Biochemist: The target is a bacterial YCII-related domain-containing protein: MKYMLLMCRDEQAWDRLSVTERQQIYGESMKLAQELTSRGQYLSGSPLHPSSSATSVRVRDGKRLVTDGPFAETREQLGGDMLSDVRDLDEAIAIAARVPLARTSTVEVRPLREGPPT

The starting nanobody, numbered sequentially, is: QVQLQESGGGLVQPGGSLRLSCAASGFTLSDYTMNWVRQAPGEGREWVSSIDGYDGIPYYADSVKGRFTIARDNVKNTLYLLMDSLKSDDTAVYYCARSPSGFWLPFNPGASWGQGTQVTVSS

Folding the sequences together gives this model.
């Protein structure tokens, strides 16, 4: 079963980390990804630039509305994703708990909807 | 067209040094996270080192920290791995890899890989 792990980062907490702390977190993340890849459980992931780089687009009454920034102003912002292939939700939760970001922020686990081709 | 060409591998004795090079074309190195990944015979691929495209901060696996140095030359568009104090368990094919756009891990679909260069450490 495929689950998307949505990395919802506290960007202020990240910015306060030292270079050494960021390097440790990166190494832990690479070790986890390497392990998951060897088991066929890591399918893809997409880190995002900070939420300050976001552009939000809406269409209302046929008008394109474009604003700078994320659509929601929250303490934790979407910073990336990981698509995993695992047995069930319990395994997806176990993997999410191993993501270093989960210690200071949130990893949201969402099952991937697999519909017919359209 | 994205291309990565590794060179500089070879046979070296324990305690020796090598410098690997990865000539990149078709993209600007500093726009991407660049990686060195190695594969020993009969083993899976092992991440060795990365350099962040945005801030240039280097990252190392624990097994190579303090011995290996990742560097880039943005003028030559070339990635380097300076390997010192080589050990027999550093024997592997070393790959240069570009992470996909906006992605920090080389294990994704859409990562670009070189052909690899053999490093053999034996006495």
């Amino acid at each position: 079963m495929k689950y998307m792990l949505l990395m919802c980062r506290d960007e202020q907490a990240w910015d306060r980390l030292s270079v050494t702390e960021r390097q440790q977190i990166y190494g832990e993340s690479m070790k986890l990804a390497q392990e998951l890849t060897s088991r066929g459980q890591y399918l893809s992931g997409s880190p995002l630039h900070p939420s300050s780089s976001a552009t939000s687009v809406r269409v209302r009454d046929g008008k394109r509305l474009v604003t700078d920034g994320p659509f929601a102003e929250t303490r934790e912002q979407l910073g990336g994703d990981m698509l995993s292939d695992v047995r069930d939700l319990d395994e997806a939760i176990a993997i999410a708990a191993r993501v270093p970001l989960a210690r200071t922020s949130t990893v949201e686990v969402r099952p991937l909807r697999e519909g017919p081709p359209t | 067209q994205v291309q990565l060409q590794e060179s500089g591998g070879g046979l070296v004795q324990p305690g020796g040094s090598l410098r690997l090079s990865c000539a990149a074309s078709g993209f600007t190195l500093s726009d991407y996270t660049m990686n060195w990944v190695r594969q020993a015979p009969g083993e899976g691929r092992e991440w060795v080192s990365s350099i962040d495209g945005y801030d240039g901060i280097p990252y190392y696996a624990d097994s190579v920290k303090g011995r290996f140095t990742i560097a880039r030359d943005n003028v030559k568009n070339t990635l380097y791995l300076l390997m010192d104090s080589l050990k027999s368990d550093d024997t592997a094919v070393y790959y240069c890899a570009r992470s996909p756009s906006g992605f920090w891990l080389p294990f994704n679909p859409g990562a670009s890989w070189g052909q690899g260069t053999q490093v053999t450490v034996s006495s």

Structural biologist: All structures and binding effects here are computed predictions, not laboratory measurements.

Biochemist: Does Y59R gain affinity?

Structural biologist: No, predicted affinity falls sharply. Tyr59, in the binder's CDR2, rests against target Gln23 and Tyr26, and with arginine no reliable pose emerges. A flexible, charged chain probably replaces that ring poorly. The start remains the working design.

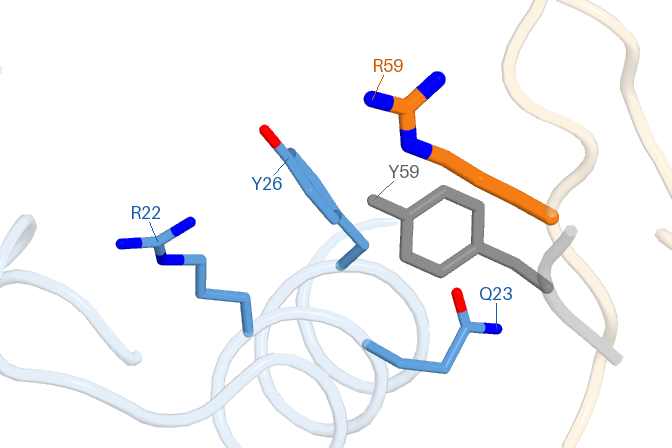
Y59R, with the old side chain gray, the new one orange, and target Arg22, Gln23 and Tyr26 blue. In every panel, a dashed line is a polar contact in that particular model; only those that persist from model to model count as bonds in the text.

Biochemist: How do you rate F107A?

Structural biologist: Harmful, the predictions suggest. Phe107 in CDR3 covers target Gln34, Thr37 and Tyr42. Alanine is presumably too short to do that, and the binder's placement becomes uncertain.

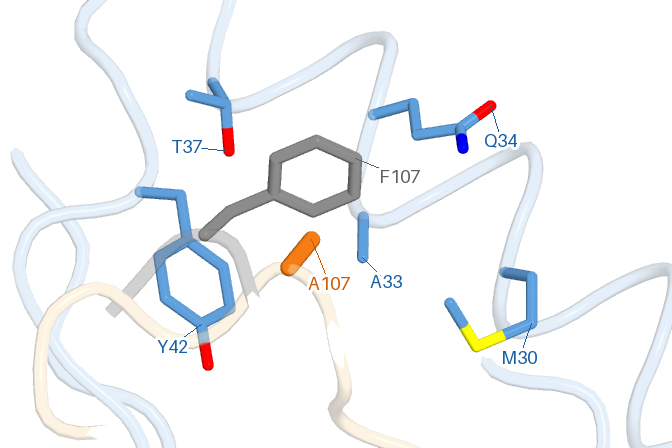
F107A beside target Gln34, Thr37 and Tyr42.

Biochemist: Are I57N, L105Y and F107R together an upgrade?

Structural biologist: No, they're a predicted sideways move and aren't kept. Binder residue 57 leaves target Val19 and Gln23 and only grazes Arg22, while Arg107 finds no stable partner. Binder Tyr105 keeps target Met30 and trades Tyr42 for Ala33 and Gln34. New contacts elsewhere, including binder Trp104 with target Met7, may offset the losses.

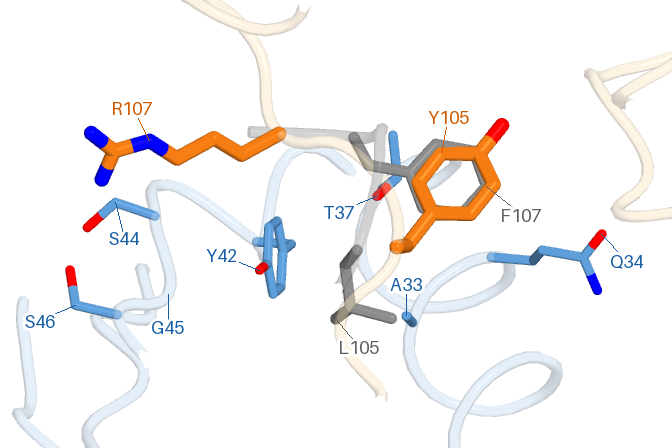
L105Y and F107R near target Ala33, Gln34, Thr37 and Tyr42.

Biochemist: Do P58A, L105Q and F107L raise affinity?

Structural biologist: No, modelled affinity drops. Binder Ala58 preserves the backbone hydrogen bond to target Gln23, but Gln105 loses target Met30, and Leu107 reaches only target Gln34. The backbone bond from binder Trp47 to Gln34 also goes. Thinner hydrophobic coverage is a plausible cause, though no single mutation can be blamed.

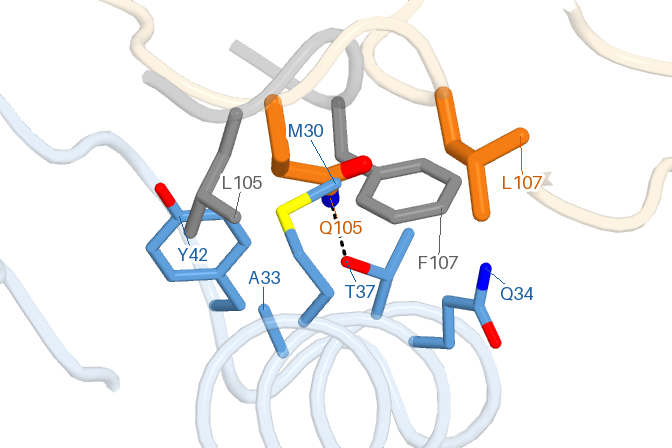
L105Q and F107L near target Met30, Gln34 and Tyr42.

Biochemist: What's your rating of W104I?

Structural biologist: Neutral, by prediction, so tryptophan stays. Binder Trp104 lies against target Tyr26, Ser29 and Pro47, whereas isoleucine just skims the strand from Gly45 to Pro47. The contacts don't explain why that loss is tolerated.

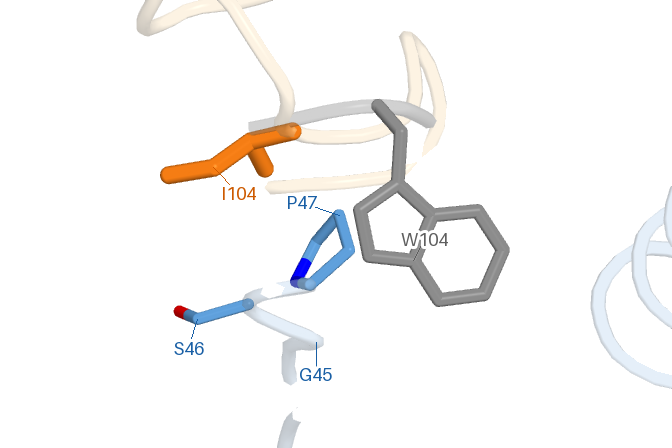
W104I by target Gly45, Ser46 and Pro47, with the old binder laid onto the new pose.

Biochemist: Is S50W an upgrade over the working design?

Structural biologist: No, it's a predicted downgrade. The small Ser50 in CDR2 touches target Tyr26 and hydrogen-bonds to it. Tryptophan removes the hydroxyl and probably crowds that ring, and no dependable pose is found.

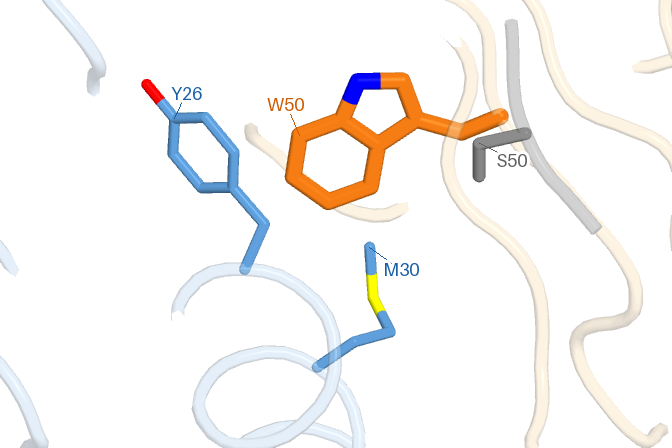
S50W beside target Tyr26 and Met30.

Biochemist: Is F107E a gain-of-affinity mutation?

Structural biologist: No, computed affinity falls steeply. The binder's ring over target Gln34, Thr37 and Tyr42 is gone, and the pose is unresolved. Shielding a carboxylate from water there is probably costly.

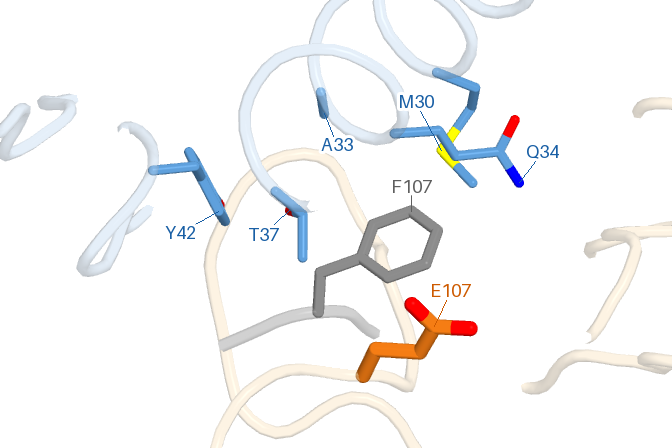
F107E near target Gln34, Thr37 and Tyr42.

Biochemist: How would you rate F103G?

Structural biologist: Beneficial, in the predictions, and it enters the working design. Binder Phe103 lies along target Gly45, Ser46 and Pro47, while glycine only brushes Gly45 and Pro47. Contacts alone don't explain the gain; perhaps less bulk or a freer backbone lets CDR3 settle.

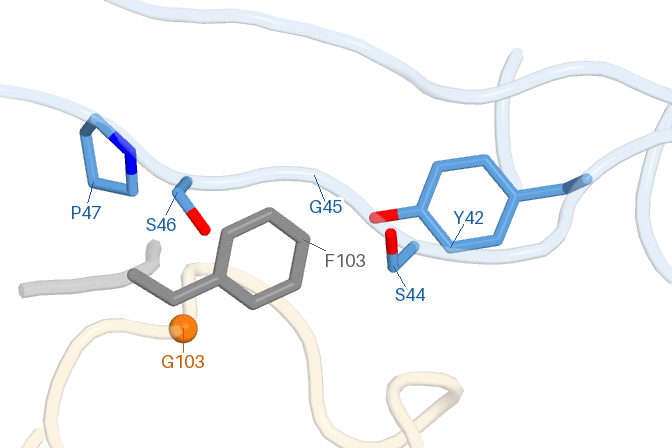
F103G along target Gly45, Ser46 and Pro47.

Biochemist: Is L105F an upgrade on that?

Structural biologist: No, it's modelled as a sideways move, so leucine stays. The ring keeps target Met30 and Tyr42 and adds Ala33, but binder Ser50 stops packing against target Tyr26. The two changes may cancel.

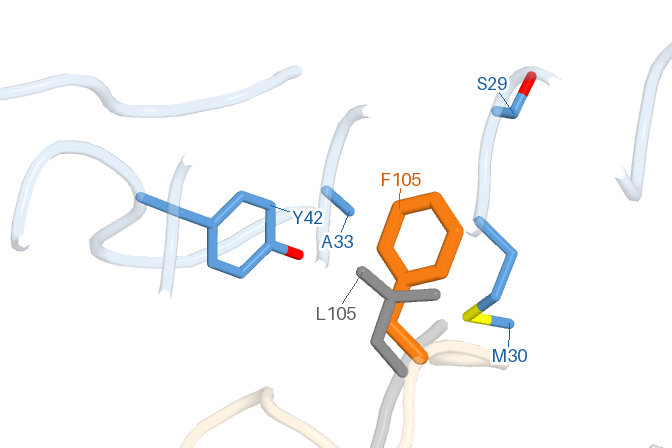
L105F among target Met30, Ala33 and Tyr42.

Biochemist: Does W104Y improve affinity?

Structural biologist: No, expected affinity is about the same, and it isn't adopted. Tyrosine retains target Tyr26 and Pro47 but loses Ser29. A smaller aromatic seems sufficient in this setting.

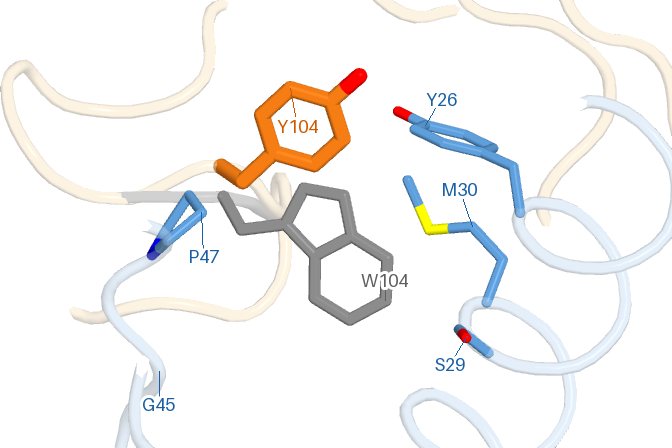
W104Y near target Tyr26, Ser29 and Pro47.

Biochemist: Rate a round combining Y59I, F107L and P109W.

Structural biologist: Very harmful, the predictions say, with no trustworthy pose. Beforehand, binder Tyr59 meets target Gln23 and Tyr26, Phe107 meets target Met30, Gln34 and Thr37, and Pro109 meets target Ser44. Losing the aromatic faces, or swapping a rigid proline for bulk, could be responsible.

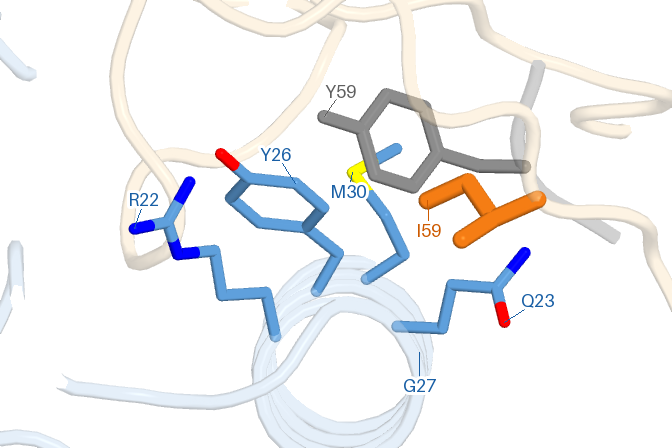
Y59I beside target Gln23 and Tyr26.

Biochemist: Is N108L an upgrade?

Structural biologist: Yes, a predicted upgrade, and it's carried forward. Binder Asn108 hydrogen-bonds to target Tyr42 and the Gly45 backbone. Leucine gives up those bonds and lies against Tyr42, Leu43 and Ser44, suggesting that this stretch suits a nonpolar partner. Binder Trp104 now bonds to Tyr42 and reaches target Ala33. The backbone bond to target Gln34 passes from binder Trp47 to Arg45.

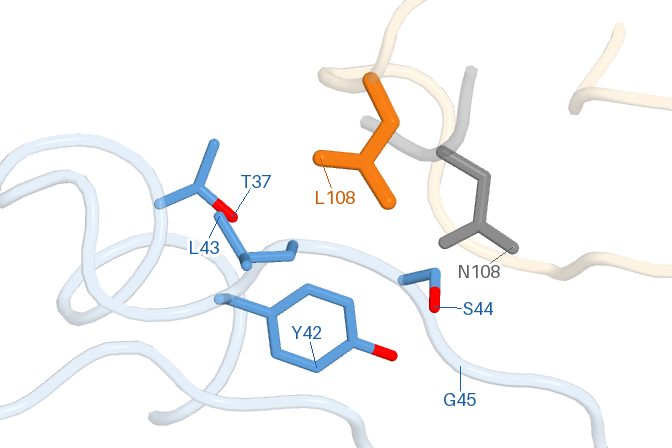
N108L against target Tyr42, Leu43, Ser44 and Gly45.

Biochemist: With Leu108 in the binder, does W104Y gain affinity?

Structural biologist: No, predicted affinity now drops greatly. Here binder Trp104 spans target Tyr26, Ser29, Met30, Ala33 and Pro47, besides bonding to Tyr42. Tyrosine keeps only Met30 and Pro47, and binder Leu108 loses target Leu43. A previously neutral mutation becomes costly, apparently because the tryptophan has taken on more work.

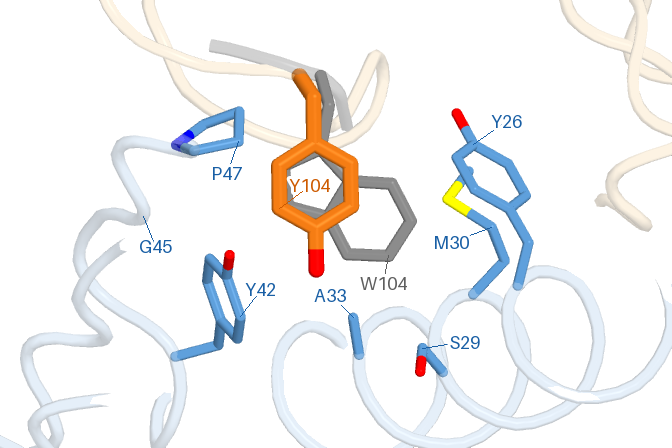
W104Y among target Tyr26, Met30, Ala33, Tyr42 and Pro47.

Biochemist: How do Y54L, Y59K and P106F rate together?

Structural biologist: Strongly harmful, as modelled. In the working design, Tyr54 touches target His49, Tyr59 target Gln23 and Tyr26, and Pro106 target Met30. The variant can't be placed reliably. A charge at 59 echoes Y59R, but the other mutations may contribute.

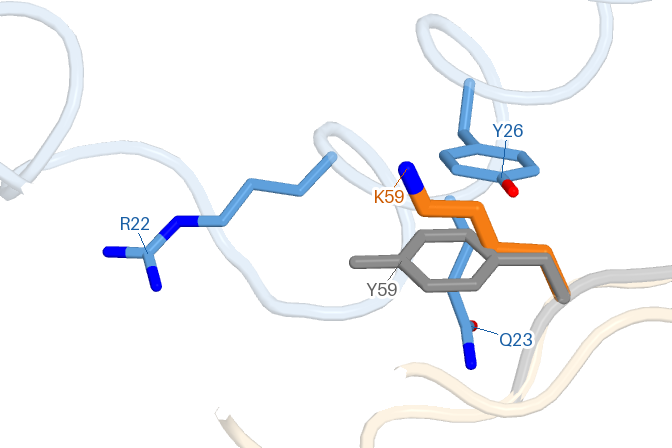
Y59K near target Arg22, Gln23 and Tyr26, with the variant laid onto the earlier design's pose.

Biochemist: Are S50F, Y59L and G103F an upgrade?

Structural biologist: No, a large predicted downgrade. Binder residue 50 moves from target Tyr26 to Met30, and Leu59 trades target Gln23 for Gly27. Binder Phe103 gains packing and a backbone bond at target Gly45, and binder Asp55 forms a salt bridge with target Arg22. Yet framework Trp47 loses target Tyr26 and Gly27. The added bulk may shift the binder into a poorer fit despite the new contacts.

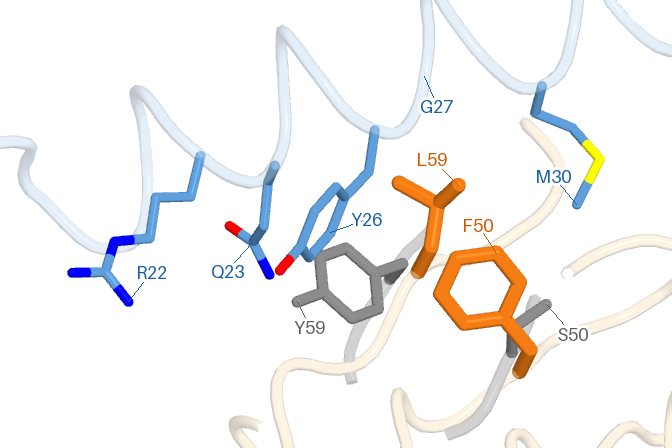
Y59L and S50F near target Gln23, Tyr26, Gly27 and Met30.

Biochemist: Do T33I, L105Y and L108I increase affinity?

Structural biologist: Yes, computed affinity improves, and all are kept. Binder Tyr105 retains target Met30, Ala33 and Tyr42 and adds Gln34 and Thr37, hydrogen-bonding to Thr37 and the Ala33 and Gln34 backbone. Binder Ile108 holds target Tyr42 and Ser44 without Leu43, and CDR1 residue 33 still only grazes target Tyr26. Elsewhere, binder Asp62 gains a salt bridge to target Lys31, while Pro106 leaves target Met30. The tyrosine's ring and hydroxyl look suited to this end of the target helix, but the round doesn't isolate their effect.

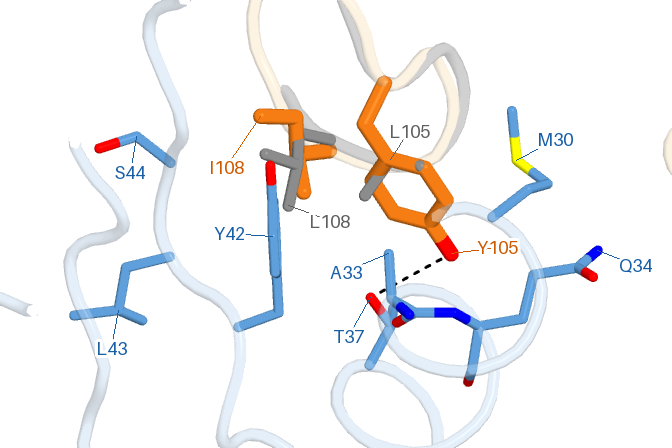
L105Y and L108I by target Ala33, Gln34, Thr37, Tyr42 and Ser44.

Biochemist: Which design ranks highest overall?

Structural biologist: The one carrying T33I, F103G, L105Y and N108I, predicted to bind far better than the start: QVQLQESGGGLVQPGGSLRLSCAASGFTLSDYIMNWVRQAPGEGREWVSSIDGYDGIPYYADSVKGRFTIARDNVKNTLYLLMDSLKSDDTAVYYCARSPSGGWYPFIPGASWGQGTQVTVSS

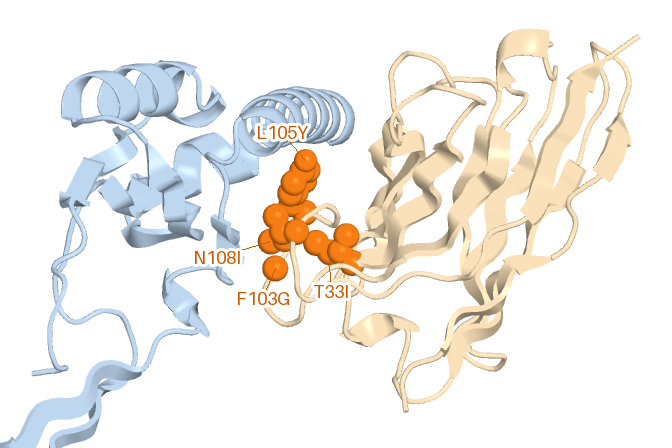
The final complex, with the target pale blue, the binder pale orange and side chains that differ from the start as orange spheres.

Biochemist: What does this target want from a binder?

Structural biologist: The predictions favor aromatic binder residues along its helix: Tyr59 against target Gln23 and Tyr26, framework Trp47 against Tyr26 and Met30, Trp104 bridging the helix to Tyr42 and Pro47, and Phe107 at Gln34. Binder Tyr105 adds hydrogen bonds near target Thr37, though its benefit appears only in combination. They also favor leucine or isoleucine at binder position 108, against target Tyr42 and Ser44, with small residues at binder positions 50 and 103.

They disfavor positive charge at 59, alanine or glutamate at 107, bulk at 50, and tyrosine at 104 once the tryptophan there bonds to target Tyr42.